Antibody Fv mutants against a Leptospira DUF167 protein

The target is a DUF167 domain-containing protein from Leptospira: MKISIKVKANQKVQGLTFTSETECIAKLKSLPIKGKANQELVGLLAEHFGVTKKDIQIISGQLSNLKTVEILNLD

The starting antibody Fv, numbered sequentially along each chain, is: VH: QVQLVQSGAEVKKPGASVKVSCKASGYTFTSRPIHWVRQAPGQGLEWMGWIDTYDGDTNYAQKVQGRVTMTADTSTSTAYMDLRSLRSDDTAVYYCARGFRRRSLNVWGQGTTVTVSS VL: DIVMTQTPLSLSVTPGQPASISCKSSQSLLLSKGNTYLYWYLQKPGQPPQLLIYEVSIRDSGVPDRFSGSGSGTDFTLKISRVEAEDVGIYYCMQASQSPSTFGQGTKVEIK

All structures and effects on binding described here are computer predictions, not measurements.

What does heavy-chain T53→P + R103→F, spanning CDR-H2 and CDR-H3, do to the starting design? The pair is computed to be unfavorable. Heavy-chain T53 only grazes target T52, while heavy-chain R103 lies against target E47 and hydrogen-bonds to its backbone. The mutant has no reliable bound structure. Phenylalanine cannot supply a side-chain hydrogen bond and proline may distort its loop, so either could be responsible. The starting design remains the parent sequence, the best so far, on which each new mutant is built.

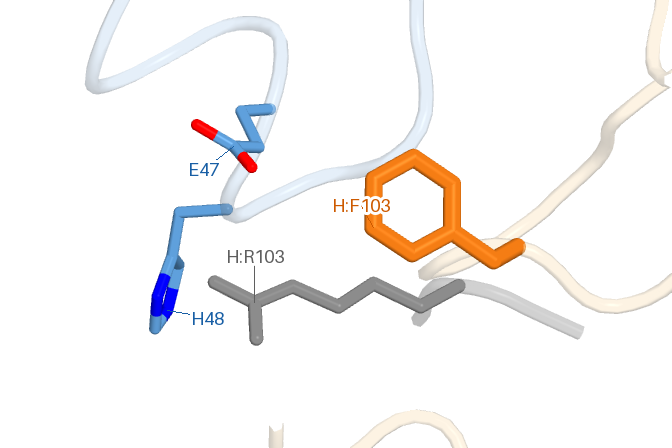
Heavy-chain R103→F, with the old side chain in gray, the new one in orange, and target E47 and H48 in blue. Here and below, any dashes link polar atoms that lie close in one sampled model; some don't hold up in repeat predictions, and the text doesn't count them.

How does heavy-chain D55→Q in CDR-H2 fare? The calculation disfavors it, and it is dropped. The aspartate forms a salt bridge with target K53, whereas the mutant cannot be placed on the target with confidence. Glutamine is polar but longer and uncharged, which suggests that this position needs the charge or the shorter reach of aspartate.

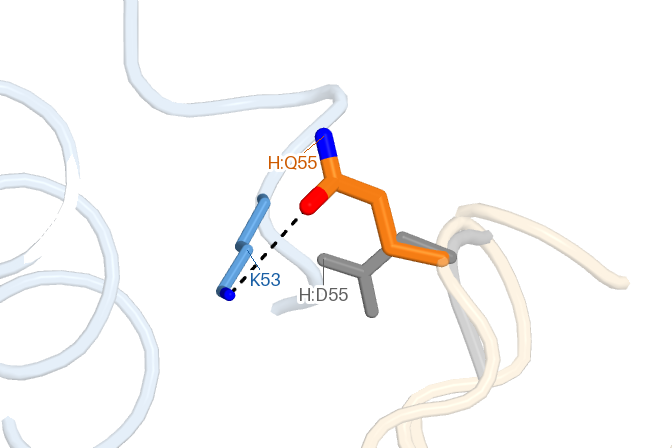
Heavy-chain D55→Q beside target K53.

What follows from light-chain S101→Y in CDR-L3? This mutation is expected to help, and it enters the parent sequence. The serine has no consistent contact with the target, but the tyrosine hydrogen-bonds to target E47, probably because the ring carries its hydroxyl much farther out. Elsewhere, heavy-chain S31 gains a hydrogen bond to target D55, and the backbones of heavy-chain R102 and target H48 form another. Heavy-chain R103 gives up its bond to the backbone of target E47.

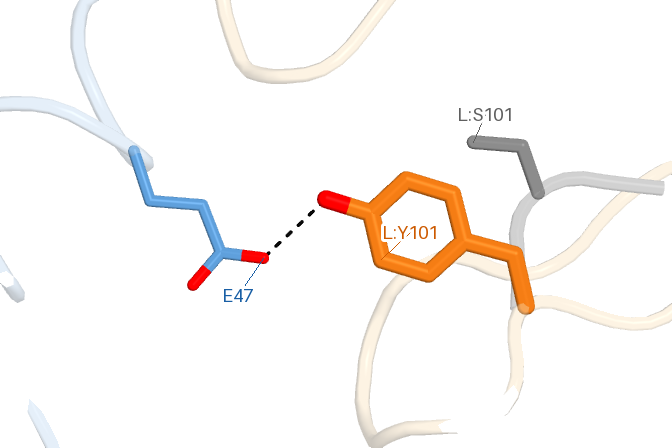
Light-chain S101→Y beside target E47.

What happens when heavy-chain D52→R reverses a charge in CDR-H2? The result is computed to be strongly unfavorable, so the aspartate stays. It rests against target T52 and hydrogen-bonds to the backbone of target K53. With arginine, no dependable complex emerges. A long, positive side chain is plausibly a poor substitute for a short hydrogen-bond acceptor next to a lysine.

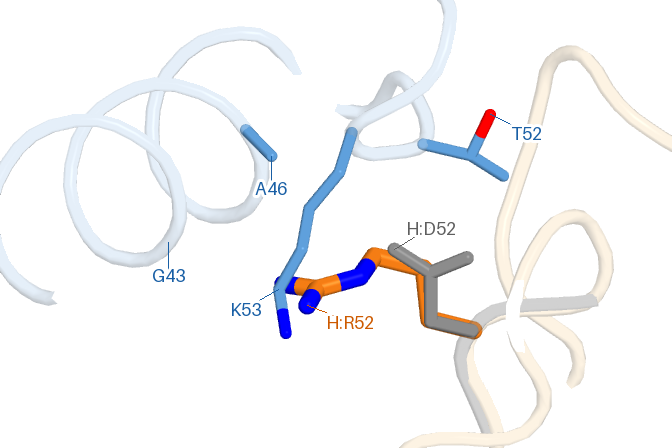
Heavy-chain D52→R, overlaid on the parent's pose, with target G43, A46, T52 and K53.

How does an acid compare with a ring in heavy-chain Y54→D, also in CDR-H2? The mutation is expected to hurt and is not kept. Tyrosine lies across target T52, K53 and K54, while aspartate loses the packing against K53. Heavy-chain T30 also loses a hydrogen bond to target K54. Heavy-chain D52 gains a salt bridge to target K53, and heavy-chain R32 a hydrogen bond to the backbone of target G50, but these apparently do not make up for the ring's broad surface.

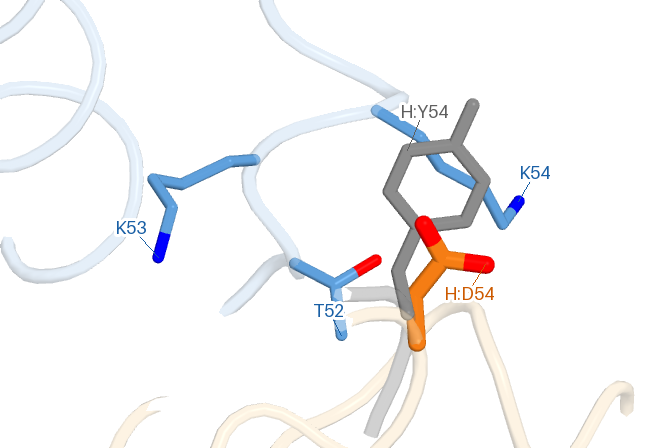
Heavy-chain Y54→D with target T52, K53 and K54.

What is the effect of heavy-chain D57→S, farther along CDR-H2? It is computed to be roughly neutral, and the parent sequence is unchanged. A salt bridge to target K53 becomes a hydrogen bond to the same lysine. A polar contact seems sufficient here, perhaps because heavy-chain D55 still offers a negative charge nearby.

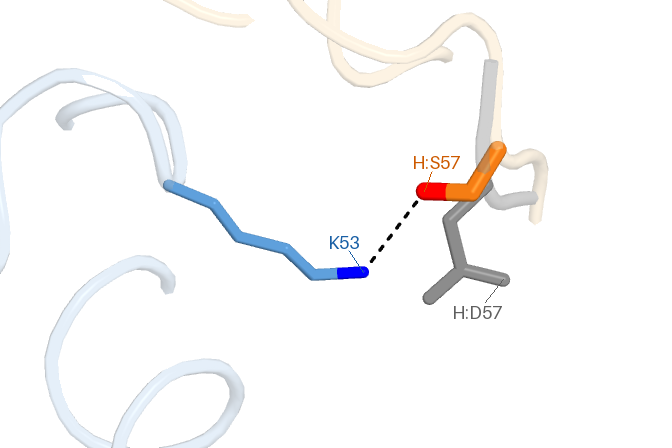
Heavy-chain D57→S beside target K53.

Where does heavy-chain D52→N + F100→I, in CDR-H2 and CDR-H3, leave the design? The calculation strongly disfavors this mutant, and neither mutation is retained. In the parent, heavy-chain D52 touches target T52 and bonds to the backbone of target K53, while heavy-chain F100 leans on target D75. The mutant's placement is too uncertain to read new contacts from, and this pair alone cannot show which mutation does the damage.

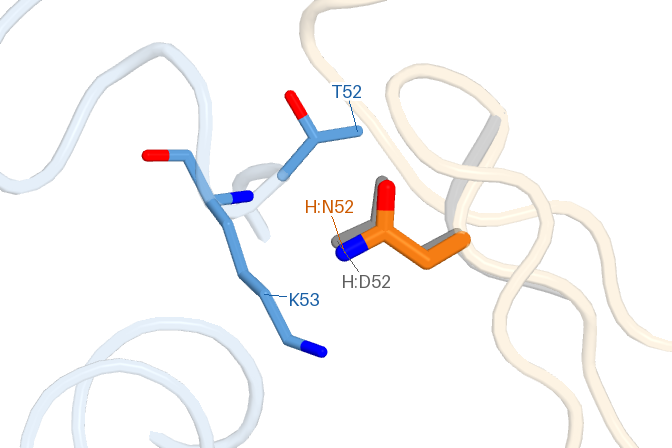
Heavy-chain D52→N, overlaid on the parent's pose, with target T52 and K53.

What comes of heavy-chain P33→Y + light-chain S32→T, in CDR-H1 and CDR-L1? The combination is favored by the calculation, and both mutations join the parent sequence. The heavy-chain proline touches target V51, whereas the tyrosine reaches target E47 and T52. The light-chain serine hydrogen-bonds to the backbone of target L16, whereas the threonine merely brushes target T17. Heavy-chain R32 gains a hydrogen bond to the backbone of target G50, and heavy-chain S31 loses its bond to target D55. The ring's wider packing is a plausible source of the gain, though this mutant does not separate the two mutations.

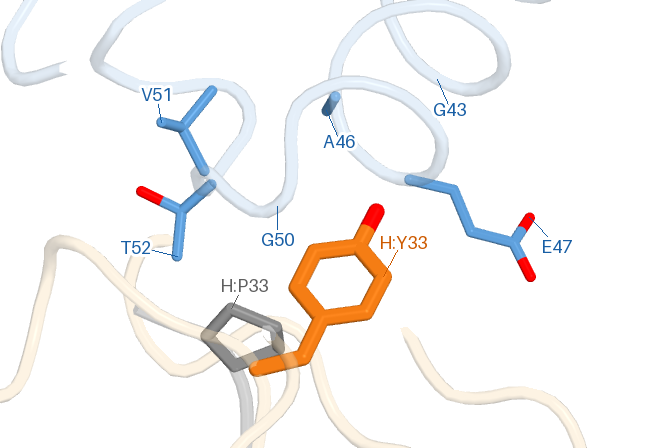
Heavy-chain P33→Y with target A46, E47, G50, V51 and T52.

How does heavy-chain D52→N behave on its own? It is expected to hurt badly and is discarded. The parent's contacts with target T52 and the backbone of target K53 give way to a complex too uncertain to interpret. Asparagine is nearly the size of aspartate, but it lacks the charge and replaces an acceptor oxygen with a donor group. The carboxylate itself therefore seems to matter, and its loss could be enough to account for the earlier result with heavy-chain F100→I.

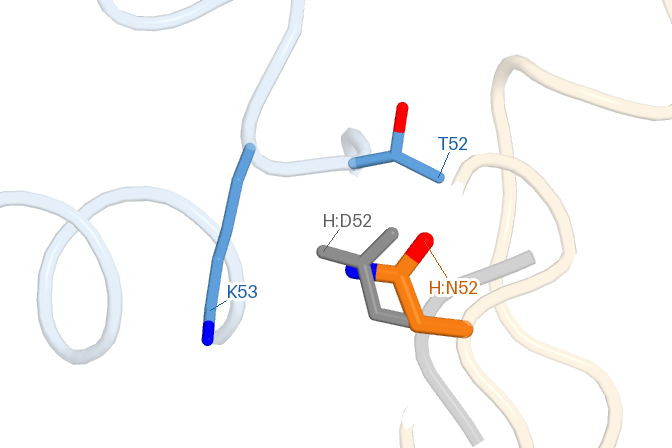
Heavy-chain D52→N beside target T52 and K53.

What if CDR-H2 carries heavy-chain D52→Y + Y54→N? This mutant is computed to be highly unfavorable, and the parent sequence stands. It replaces both the aspartate bonded to the backbone of target K53 and the ring covering target T52, K53 and K54, and it yields no trustworthy bound arrangement. Each position has proved sensitive by itself, so both mutations may contribute.

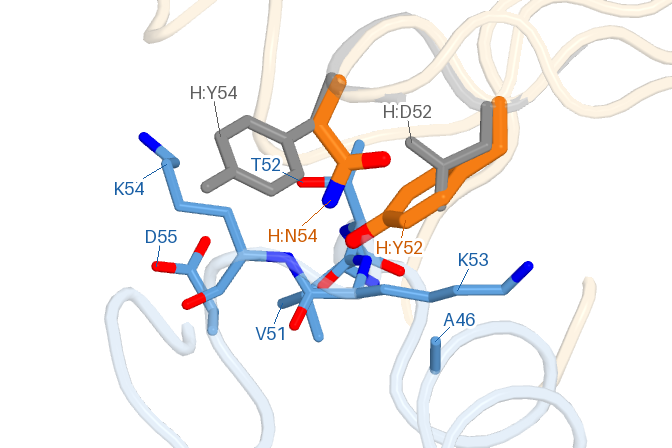
Heavy-chain D52→Y + Y54→N, overlaid on the parent's pose, with target A46 and V51 through D55.

What does heavy-chain L105→R do in CDR-H3? It is computed to be favorable and is carried forward. Leucine makes no lasting contact, while arginine hydrogen-bonds through its own backbone to target D75. Heavy-chain R98 gains a salt bridge to that residue as heavy-chain F100 loses its packing there. In CDR-H1, heavy-chain S31 regains its bond to target D55, heavy-chain T30 trades a hydrogen bond to target K54 for packing, and heavy-chain R32 releases the backbone of target G50. A backbone bond does not directly explain a preference for arginine, but extra positive charge may help settle the loop against the target's acidic end.

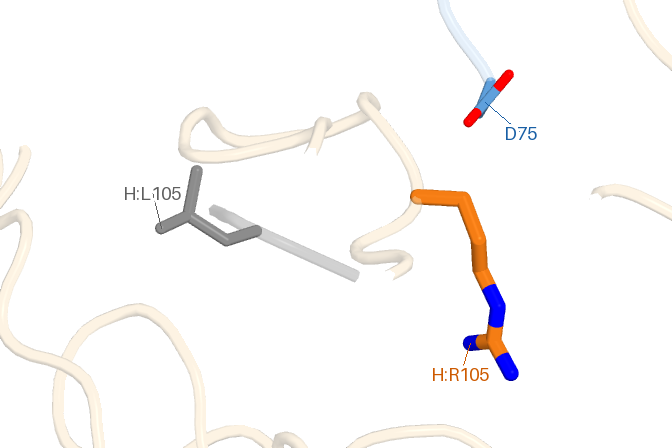
Heavy-chain L105→R near target D75, with the earlier binder overlaid on the mutant's pose.

How does heavy-chain Y54→D fare in this parent sequence? The calculation again disfavors it, so tyrosine is kept. Packing across target T52, K53 and K54 shrinks to K54 alone. Although an acid might seem a natural partner for lysines, their side chains also have long hydrocarbon stems, which a ring probably covers better.

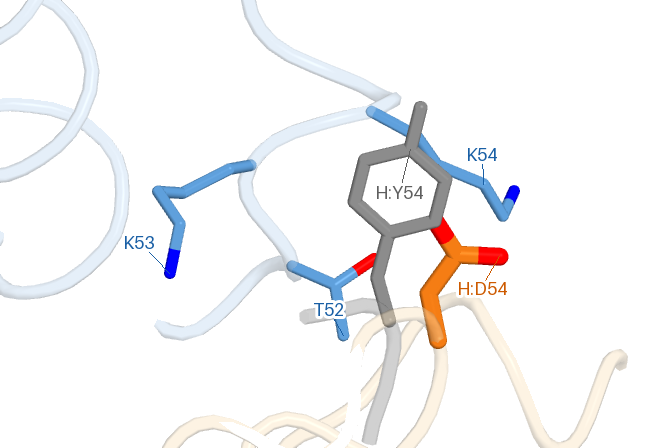
Heavy-chain Y54→D alongside target T52, K53 and K54.

What results from a branched hydrophobic residue in CDR-H1, heavy-chain Y33→I? The mutation is strongly disfavored by the calculation and is set aside. In the current parent, tyrosine spans target A46, V51 and T52, but isoleucine reaches only V51. Packing also disappears between heavy-chain W50 and target E47, and between heavy-chain Y54 and target K53. Hydrophobicity alone appears insufficient without the size and shape of the ring.

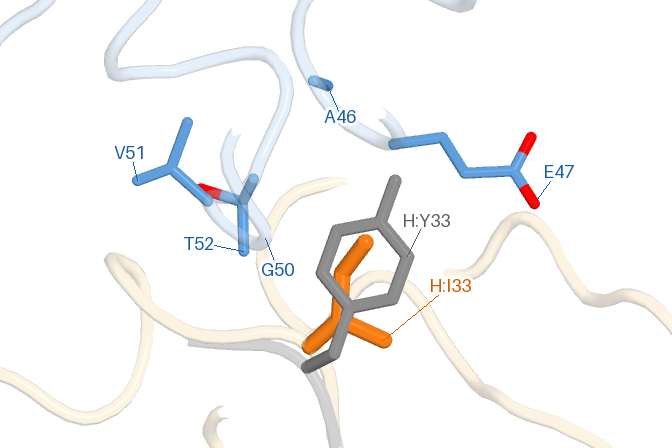
Heavy-chain Y33→I with target A46, E47, G50, V51 and T52.

And a small hydroxyl-bearing residue, heavy-chain Y33→S? This is expected to hurt greatly as well, leaving the parent sequence as it is. Serine hardly reaches target V51 and T52 and misses A46. The neighbors rearrange: heavy-chain T30 switches from packing to hydrogen bonding with target K54, heavy-chain S31 loses its bond to that lysine, and heavy-chain R32 gains a salt bridge to target D55. Heavy-chain R103 also loses a bond to the backbone of target D75. The new polar contacts do not seem to replace the missing bulk.

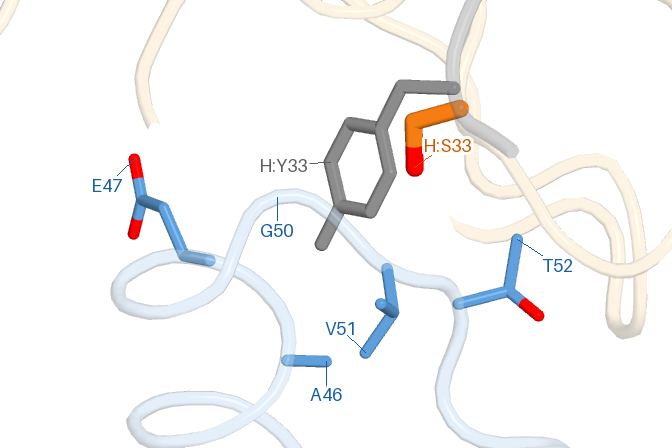
Heavy-chain Y33→S with target A46, E47, G50, V51 and T52.

What about a positive charge there, heavy-chain Y33→K? It is computed to be very unfavorable and is not adopted. Lysine forms a salt bridge with target E47 in place of the tyrosine's packing. Heavy-chain R101 also pairs with that glutamate while losing its bond to the backbone of target H48, and heavy-chain W50 no longer rests on target E47. Together with isoleucine and serine, this suggests that broad packing is worth more at this position than added salt bridges.

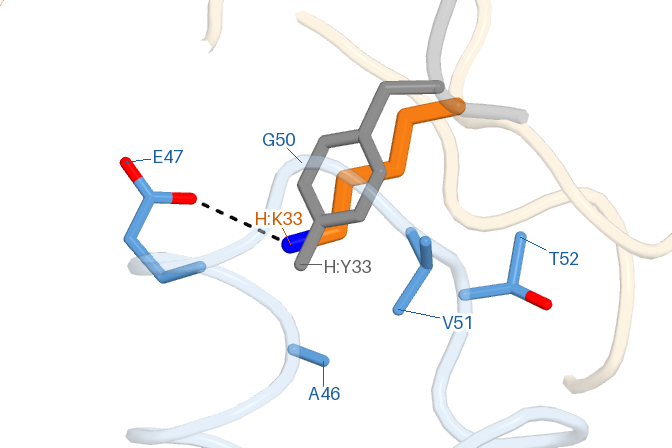
Heavy-chain Y33→K with target A46, E47, G50, V51 and T52.

How does the design respond to heavy-chain T28→W + R32→L in CDR-H1? The calculation heavily disfavors the pair, and both are dropped. Heavy-chain T28 only skims target K54, but heavy-chain R32 hydrogen-bonds to the backbone of target N73 and forms a salt bridge with target D75. No convincing complex is predicted for the mutant. Leucine's side chain can make neither of the arginine's interactions, which is a likely cost, although the bulky tryptophan may also interfere.

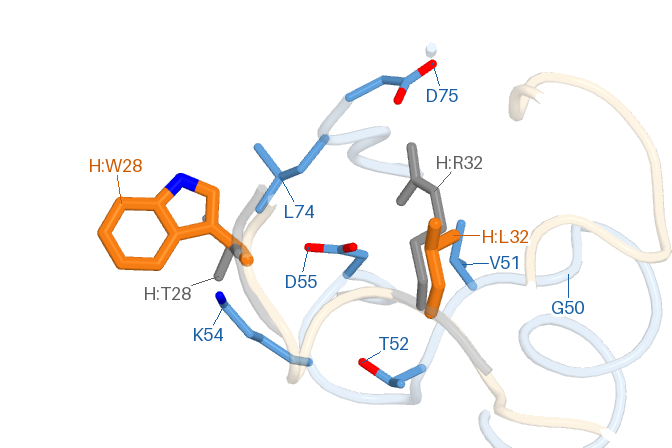
Heavy-chain T28→W + R32→L with target residues including T52, K54, D55 and D75.

What does removing a methyl group through heavy-chain T30→S do in CDR-H1? It is expected to make little difference, and the parent sequence keeps threonine. Both residues hydrogen-bond through their backbone to target T52 and sit against target K54, so the methyl seems dispensable. Light-chain N35 picks up a contact with target H48 without evident benefit.

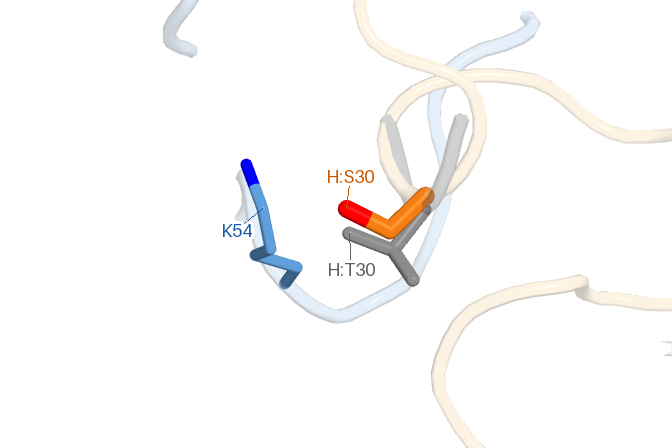
Heavy-chain T30→S beside target K54.

What is the outcome of heavy-chain R32→Y + light-chain T32→L, in CDR-H1 and CDR-L1? The mutant is computed to be strongly unfavorable and is not kept. The arginine's bonds to target N73 and D75 give way to glancing contacts with target G50, T52 and N73. Target D75 also loses its salt bridge with heavy-chain R98 and its backbone pairing with heavy-chain R103, while heavy-chain T30 shifts from packing to a hydrogen bond with target K54. The light-chain leucine settles against target G15 and L16, where threonine only brushes L16 and T17. The lost contacts around target D75 are the likelier cause, though neither mutation is tested alone.

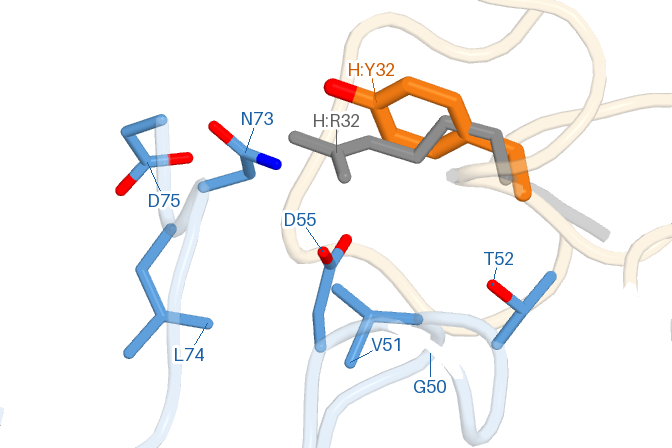
Heavy-chain R32→Y with target residues including G50, T52, N73 and D75.

The best design overall carries heavy-chain P33→Y + L105→R and light-chain S32→T + S101→Y. The calculation strongly favors it over the start, and its interface is predicted with confidence. Its sequence is: VH: QVQLVQSGAEVKKPGASVKVSCKASGYTFTSRYIHWVRQAPGQGLEWMGWIDTYDGDTNYAQKVQGRVTMTADTSTSTAYMDLRSLRSDDTAVYYCARGFRRRSRNVWGQGTTVTVSS VL: DIVMTQTPLSLSVTPGQPASISCKSSQSLLLTKGNTYLYWYLQKPGQPPQLLIYEVSIRDSGVPDRFSGSGSGTDFTLKISRVEAEDVGIYYCMQASQSPYTFGQGTKVEIK

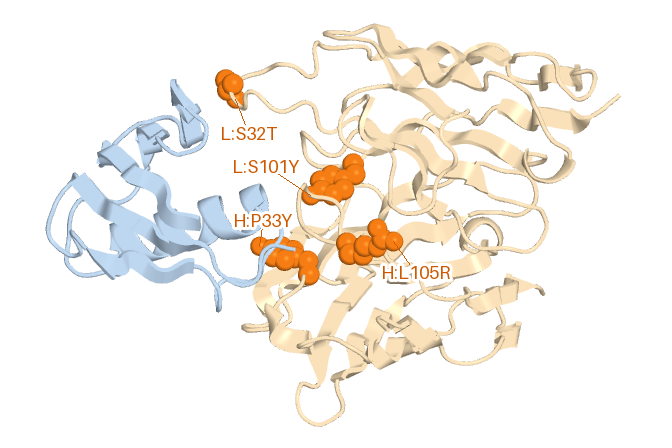
The whole final complex, with the target in pale blue, the binder in pale orange, and side chains that differ from the start as orange spheres.

The predictions favor a binder whose heavy chain covers the target from A46 to D55 and also holds its end at N73 to D75. Around target T52, K53 and K54, they favor aspartate at heavy-chain 52 above all, another aspartate at heavy-chain 55, and tyrosine at heavy-chain 54. A tyrosine at heavy-chain 33 supplies broad packing over target A46, V51 and T52. Heavy-chain W50 and R101 contact the stretch from target E47 to G50, although neither is varied here.

Near target D75, the predictions favor positive charge: heavy-chain R32 and R98 form salt bridges, heavy-chain R103 and R105 add backbone hydrogen bonds, and arginine is preferred to leucine at 105. The case for heavy-chain R32 rests on its contacts and on paired mutations. Tyrosine is preferred to serine at light-chain 101, although its bond to target E47 is not among the final design's main contacts. Heavy-chain 30 and 57 tolerate serine.

The changes to avoid, by these predictions, are replacing the carboxylate at heavy-chain 52 or 55, disturbing the arginines around target D75, and trading the ring at heavy-chain 33 or 54 for a smaller or charged side chain, even when a new salt bridge appears in return.